# Designing a minibinder against the strands of a dioxygenase domain

The surface this binder covers is made mostly of β-strands, with short loops between them. It offers exposed backbone for hydrogen bonding, along with a mixture of hydrophobic and polar side chains. It belongs to an intradiol ring-cleavage dioxygenase domain-containing protein from Actinomycetes, and the binder is a 79-residue miniprotein.

Target sequence: MATASTVTIRLKVYDLEGDDVTALAGAAVYLWHCDREGRYSMYDEEVADENYLRGVQETDASGRVEFTSIFPACYDGRWPHMHFEVYESLESATSYTNKLRTSQLALPEDVCADVYATDGYEASVDNLAGVSLDSDNVFSDGHSLQLATVTGSVDDGYTISLNIPV

Starting binder: MEIEGDRVIVRWKYEGEEYYAIVDMKTKRIVEHSKNMENFMLVFYDKNGKRLGAATRNTNIFEKDVKASDIVEVKVHKI

The predicted pose of the binder on its target:
């Protein structure tokens, strides 16, 4: 079945305010990404009335959140990625004005190549060949570069990790 | 810290050991570092104390158009 597509996403949020770097507990992290076909729920016409592959979680005392999801496709023109937003609390996650960070994490090329060789990601193979991390409009200037650390395998599933300073 | 062209060289000590990282401000990436860099986060500031960005071994978040010459202080944090 889809063990190659099953991923655990572990994010840790750090508060940079002041002179120290501390875990940001109680923050809300919103995570979303495209499906295996490269479609975004709520936006693409065929799935506009759906909201799948979107979630929000509150960081624990150590600033951590965890999501279970599937590996995103590589759609035409973009390096494989997931979107995230950070808010100070779940209460404030309902308003854009309370947002601490909007950004994207990038997935490593070797992991993407392995995943996209599996059933269900056929379009991603060609799309990945047409993009690079260095040429991607979002990731190329370091402005939003968030290259996730990935462990695991196609057979065991992947854990995707990123430290998020805010 | 030292600045050489587009590179920022940061050295620090932690628990008796010496560490370094070199950040290339054209790519906003750490291009060279001592072992165990994953345990540290660098935070970059301008002359007015404004935070310009932060870097870890695999993440780099900077304000747009930050140049090495904008940076006057780097603080290193154990994470």
């Amino acid at each position: 079945m889809a063990t190659a597509s099953t991923v655990t996403i572990r994010l840790k949020v750090y508060d940079l305010e002041g002179d120290d770097v501390t875990a940001l507990a109680g923050a809300a992290v919103y995570l979303w990404h495209c499906d295996r076909e490269g479609r975004y729920s709520m936006y693409d016409e065929e799935v506009a009335d759906e909201n799948y592959l979107r979630g929000v979680q509150e960081t624990d005392a150590s600033g951590r959140v965890e999501f279970t999801s599937i590996f995103p496709a590589c759609y035409d023109g973009r390096w494989p990625h997931m979107h995230f937003e950070v808010y100070e609390s779940l209460e404030s996650a309902t308003s854009y004005t309370n947002k601490l960070r909007t950004s994207q994490l990038a997935l490593p090329e070797d992991v993407c190549a392995d995943v996209y060789a599996t059933d269900g990601y056929e379009a991603s193979v060609d799309n990945l060949a047409g993009v690079s991390l260095d040429s991607d409009n979002v990731f190329s200037d370091g402005h939003s570069l968030q290259l996730a650390t990935v462990t695991g395998s196609v057979d065991d599933g992947y854990t995707i990790s990123l430290n998020i300073p805010v | 810290m030292e600045i050489e062209g587009d590179r920022v060289i940061v050295r620090w000590k932690y628990e008796g050991e010496e560490y370094y990282a070199i950040v290339d401000m054209k790519t906003k990436r750490i291009v060279e570092h001592s072992k165990n860099m994953e345990n540290f986060m660098l935070v970059f500031y301008d002359k007015n104390g404004k935070r310009l960005g932060a870097a870890t071994r695999n993440t780099n978040i900077f304000e747009k158009d930050v140049k090495a010459s904008d940076i006057v202080e780097v603080k290193v944090h154990k994470i």

All structures and binding outcomes here come from computation, and none has been measured. Each trial makes one or more substitutions in the running best and is compared with it.

## The strand edge around target L145

What does N60S do where binder and target pair their backbones? Binder N60 sits in a strand and makes a backbone-to-backbone hydrogen bond with target L145. With serine there, the design ranks better and becomes the running best.

S60 keeps the pairing and adds a hydrogen bond to the backbone of target L145. Binder K28 and F62 also gain hydrogen bonds, to target G142 and H143 respectively. A short hydroxyl side chain probably suits this spot because it can reach the neighboring backbone without crowding the strands.

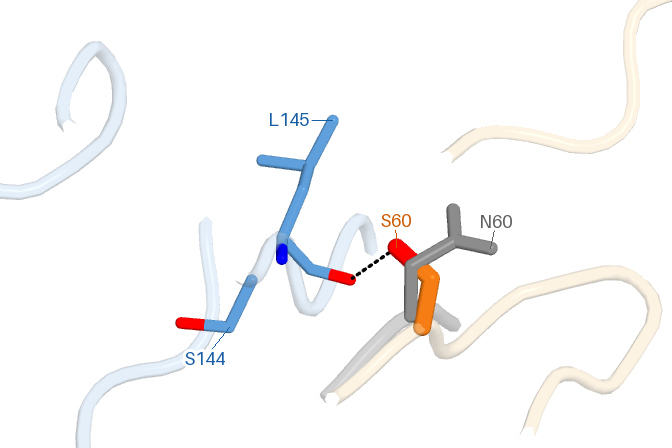
N60S beside target S144 and L145, with the old side chain in gray, the new one in orange and target residues in blue. Each close-up shows one of several predicted models, with close polar atoms joined by dashes; the discussion ignores those that don't recur across predictions.

Does removing a negative charge with D65N matter? Binder D65 lies in a loop and makes no lasting contact with the target. Predicted affinity is essentially unchanged, so D65 stays. The asparagine is just as detached, and although neighboring binder K64 picks up contact with target H143, that brings no evident benefit.

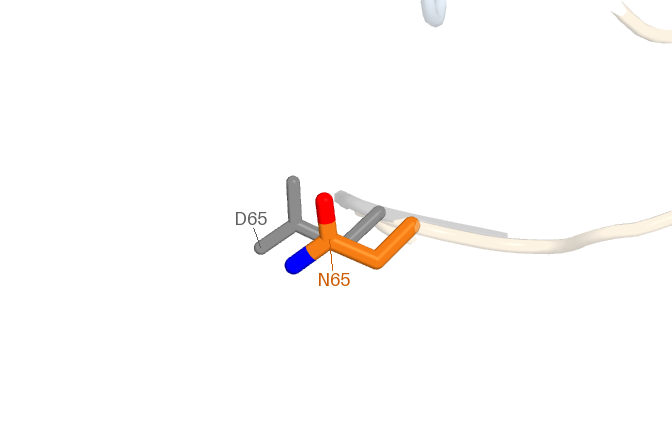
D65N, with no target residue near enough to be drawn.

How does K28R+Y45W+T56S fare across three binder strands? K28 hydrogen-bonds to the backbone of target G142 and rests against H143, Y45 grazes target G18, and T56 lies against target N163. The design ranks about level, and the set is not kept.

R28 preserves the bond to target G142 and leans on that residue in place of H143. W45 only brushes target G18 and D19, while S56 hydrogen-bonds to target N163. Each replacement resembles the original chemically, which may explain the tie, though opposing effects could also cancel.

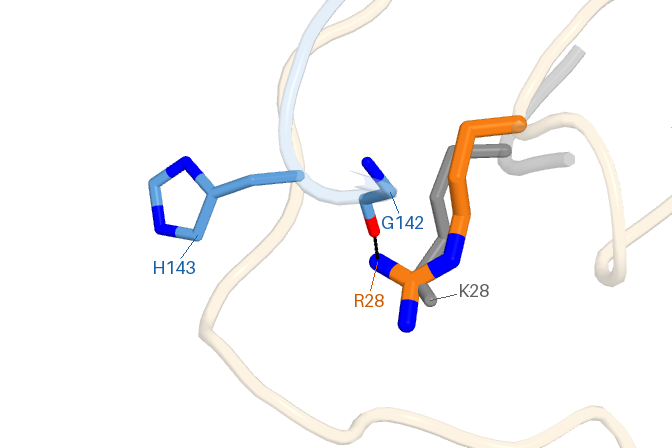
K28R next to target G142 and H143.

## The patch around target L16 and V21

What comes of T27K+V43L+R57H? Binder T27 and R57 are loop residues with no persistent target contact, and V43, in a strand, just reaches target V21. Predicted affinity is far higher, and all three substitutions enter the running best.

L43 now nestles against target L16 and V21, and H57 hydrogen-bonds to target T149, while K27 stays off the interface. Binder T56 and N58 gain hydrogen bonds to target N163, and binder H77 gains one to the backbone of target D19. Binder A54 loses touch with target P165. Leucine's extra reach plausibly fills a hydrophobic gap while histidine adds a polar anchor, but the trial cannot divide the credit.

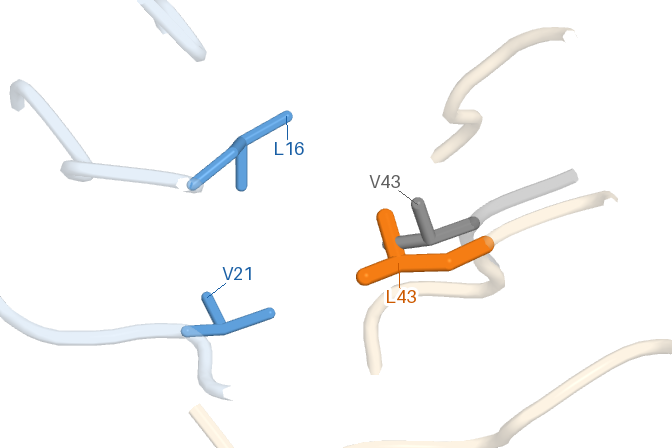
V43L with target L16 and V21.

Can lysine stand in for arginine in R51K? From its loop, binder R51 lies along target L16 and hydrogen-bonds to that residue's backbone. The ranking hardly moves, so arginine remains. K51 bonds to the backbones of target L16 and G18 but gives up the packing against L16. Either long, positively charged side chain seems able to serve these backbone groups.

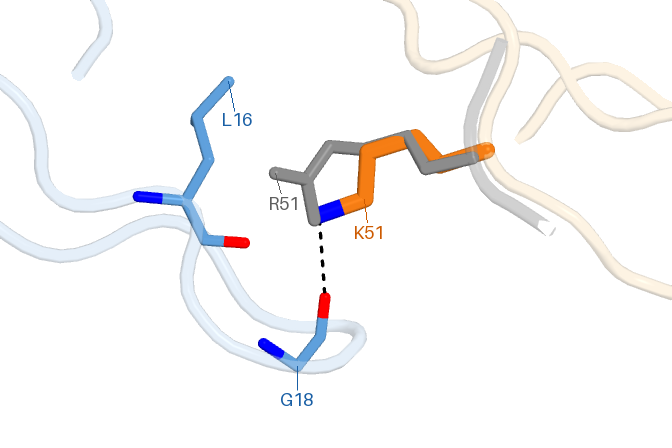
R51K near target L16 and G18.

What happens when I79V shortens the binder's C-terminal side chain? I79 rests on the ring of target Y14. This design ranks worse and is set aside.

V79 touches both target Y14 and V21, but hydrogen bonds disappear elsewhere, between binder N58 and target N163 and between binder H77 and target D19. The shorter side chain may make the binder settle a little differently. Touching more residues does not necessarily mean fitting them better.

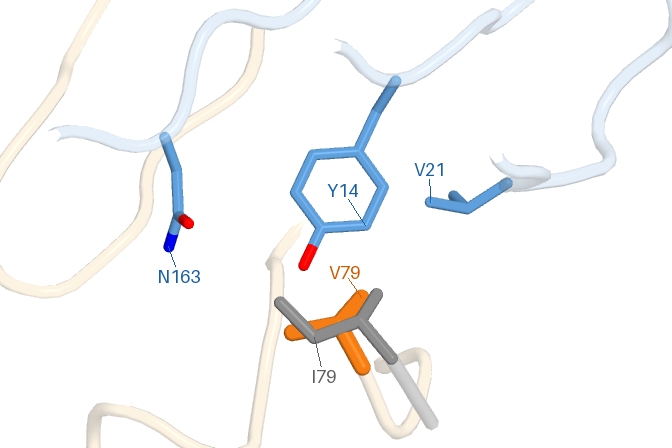
I79V among target Y14, V21 and N163.

How does the same patch respond to M41W? Binder M41 extends from a strand to meet target Y14, V21 and P165. Predicted affinity is lower, and methionine is retained.

W41 keeps those neighbors and adds target L16, while binder I61 slides from target P165 toward S144. The contacts alone do not explain the decline. One possibility is that flexible methionine conforms to this surface better than a large, rigid indole does.

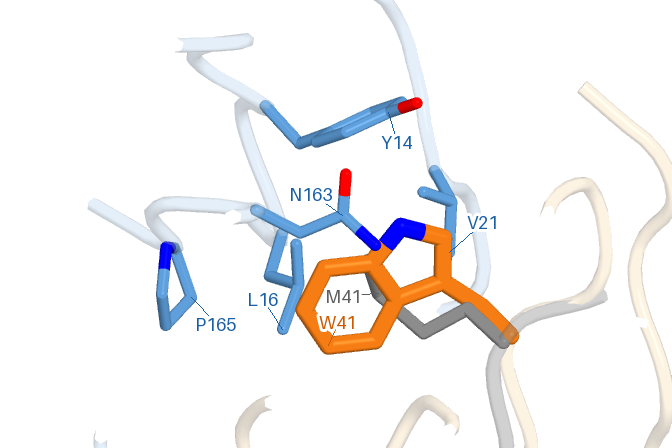
M41W surrounded by target Y14, L16, V21, N163 and P165.

## Around target N163 and P165

What is the effect of M37N+T59S+H77F? Binder M37 is in a loop clear of the target. T59 hydrogen-bonds to the backbone of target N163 and touches P165, while H77 bonds to the backbone of target D19 and lies against D20 and V21. The result is roughly a tie, leaving the running best as it is.

N37 stays clear, and S59 keeps the hydrogen bond without the P165 contact. F77 keeps the packing but has no polar group for the D19 bond. Binder K75 also loses a salt bridge to target D19, and binder N58 a bond to target N163, while binder S60 gains one with target Q146. Gains and losses may offset each other.

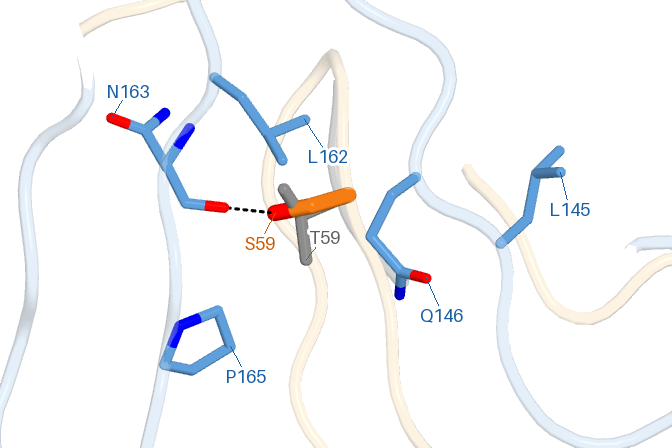
T59S with target L145, Q146, L162, N163 and P165.

Where does R29V+N58Y+I61E leave the design? Binder R29 leans on target L145, and I61 on target R101 and P165. Binder N58, in a loop, pairs its backbone with target L147, hydrogen-bonds to T149, S161 and N163, and touches L162. The design ranks far worse and is dropped.

The prediction cannot place this binder reliably, so there are no new contacts to read. Tyrosine may be too bulky for the polar niche of N58, glutamate puts a charge where a hydrophobic side chain sat, and valine may fall short of target L145. Any of these could contribute.

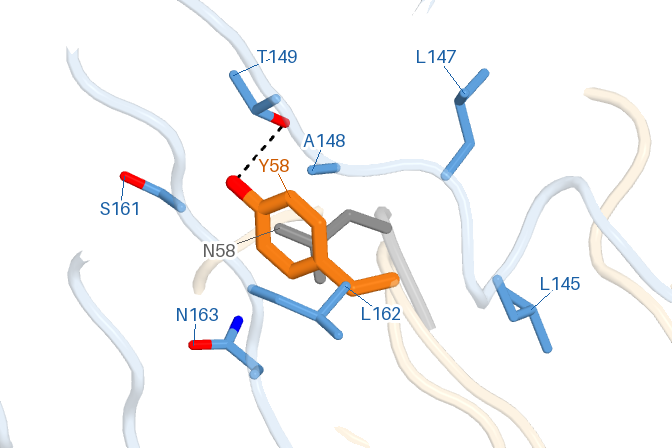
N58Y amid target L145, L147, A148, T149, S161, L162 and N163.

What if T59F, on its own, swaps a hydroxyl for an aromatic ring? Binder T59 supplies a hydrogen bond to the backbone of target N163 and a contact with P165. Predicted affinity comes out lower, so the phenylalanine is not kept.

F59 spreads across target Q146, L162, N163, I164 and P165, but the hydrogen bond is gone, as are those from binder T56 and N58 to target N163. The ring likely disturbs a polar network that its added packing cannot replace.

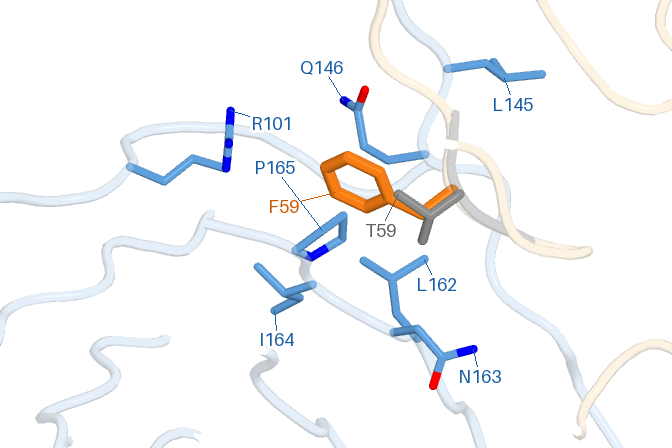
T59F against target R101, L145, Q146, L162, N163, I164 and P165.

## The rim and its neighbors, from target D19 to H143

How do the loop substitutions E63Q+K64F+I79F play out? Binder E63 skims target H143, K64 rests against it, and I79 contacts target Y14. The design ranks far worse and is discarded.

No dependable binding arrangement emerges. The new rings may fit poorly where aliphatic chains lay against target H143 and Y14, and two charges vanish as well. With three simultaneous substitutions, the cause remains open.

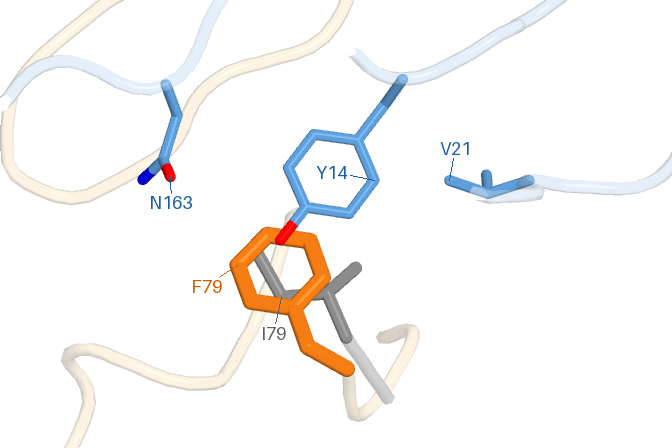
I79F near target Y14, V21 and N163.

Does Y45N matter at a position so lightly engaged? Binder Y45, in a strand, only grazes target D19. Predicted affinity is far lower, and the tyrosine stays.

N45 makes no lasting contact, and the binder shifts on the target. Binder R51 loses its packing against target L16, and binder I61 leaves target P165. The ring may support the binder's own sheet and hold nearby side chains in place, which would also fit tryptophan being tolerated in the earlier combination.

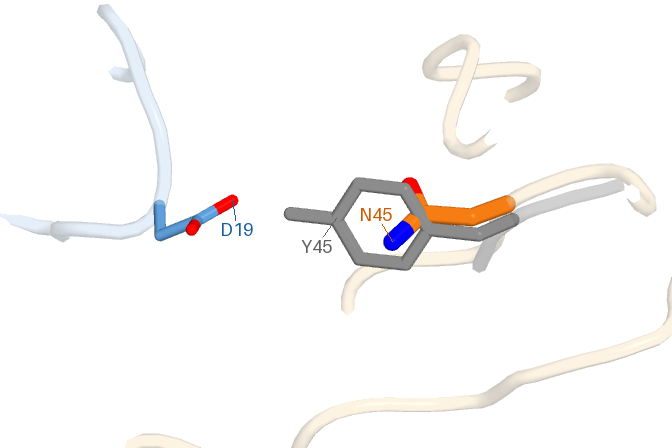
Y45N beside target D19.

What do the modest-looking changes L43M+T56V+I61V add up to? Binder L43 contacts target L16 and V21, T56 touches and hydrogen-bonds to target N163, and I61 meets target R101 and P165. Together they rank far worse, and none is carried forward.

The modelled complex is too uncertain to show contacts. Valine cannot make the hydroxyl bond at binder position 56 and has less reach at 61, while methionine changes the shape at 43. Small losses at several anchors may compound.

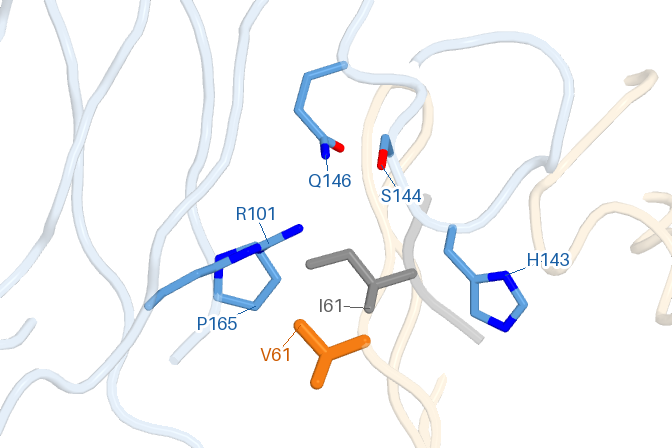
I61V with target R101, H143, S144, Q146 and P165.

What follows from N36G+Y45F+T59S? Binder N36 is in a loop that does not engage the target, Y45 brushes target D19, and T59 bonds to the backbone of target N163 and touches P165. This design ranks better, and the three substitutions join the running best.

G36 remains out of contact, and S59 keeps the backbone bond. F45 sits more firmly against target D19, as do binder L43 and K75. There are losses too: binder M41 leaves target P165, binder R51 loses its bond to the backbone of target L16, and binder N58 loses a bond to target N163. Keeping the ring without its hydroxyl may allow a closer fit at D19, and glycine may ease the loop, but neither is tested alone.

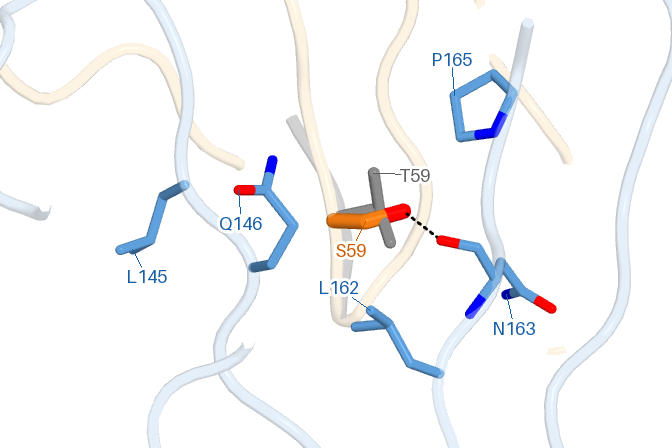
T59S alongside target L145, Q146, L162, N163 and P165.

## The binder's sheet and its flanking loops

Does H33Y+K35E+F44A have any influence from outside the interface? Binder H33 and F44 are in strands and K35 is in a loop, and none holds a contact with the target. Predicted affinity stays about the same, so the set is not adopted. The replacements make no contacts either, which probably explains the tie, though it says little about the stability of the binder's fold.

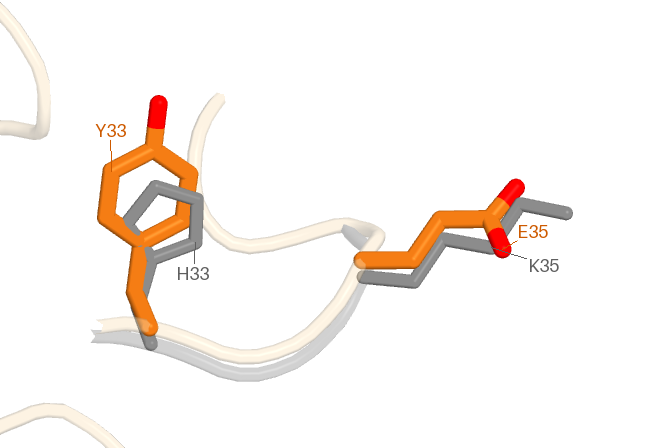
H33Y and K35E, with no target residue close enough to show.

What does L43M+R51T+F62L do? Binder L43 contacts target L16, D19 and V21, while R51 lies along target L16 and bonds to the backbone of G18. Binder F62 pairs its backbone with target H143. The design ranks far worse, and the running best is unchanged.

M43 and T51 both lose target L16, with T51 only skimming G18. L62 loses the pairing with target H143, and bonds from binder K28 and S60 to the backbones of target G142 and L145 go too. New contacts, including binder A54 with target L16, do not compensate. The hydrophobic patch and the strand edge appear to loosen together, although no single substitution can be blamed.

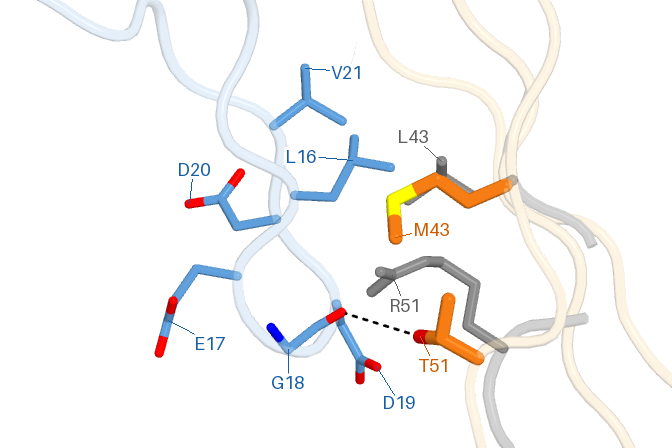
L43M and R51T beside target L16, E17, G18, D19, D20 and V21.

## The interface as a whole

The overall best design carries T27K+N36G+V43L+Y45F+R57H+T59S+N60S. It ranks far better than the start, and its interface is predicted with confidence.

Final binder: MEIEGDRVIVRWKYEGEEYYAIVDMKKKRIVEHSKGMENFMLLFFDKNGKRLGAATHNSSIFEKDVKASDIVEVKVHKI

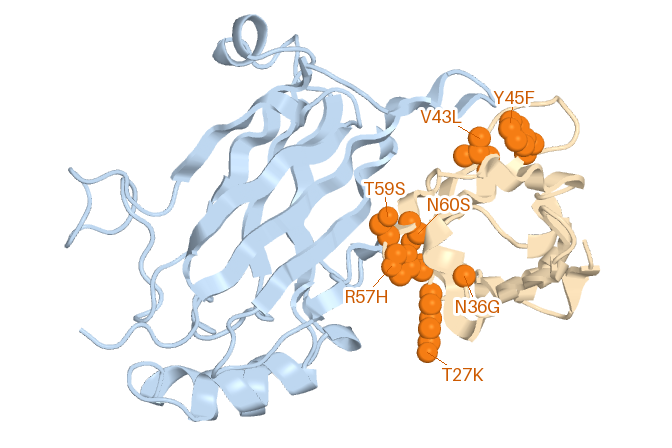
The final complex, with the target in pale blue, the binder in pale orange and side chains that differ from the start as orange spheres.

The predictions favor a binder that pairs with the target's exposed backbone, using binder N58, S60 and F62 against target L147, L145 and H143. Serine is preferred to asparagine at binder position 60, and a small hydroxyl side chain suits 59. Polar T56, H57 and N58 on the binder serve target N163 and T149.

Over target Y14, L16 and V21, the predictions favor well-fitted aliphatic side chains: methionine at binder position 41, leucine at 43 and isoleucine at 79. Binder position 45 appears to need an aromatic ring beside target D19, and either arginine or lysine suits 51. The best design also retains binder I61 against target R101 and S144, although that position is only ever changed in combination.

The clearest things to avoid, each tested alone, are tryptophan at binder position 41, phenylalanine at 59, asparagine at 45 and valine at 79. The first two touch more of the target and still rank worse, so the predictions favor a snug fit and intact hydrogen bonding over added bulk.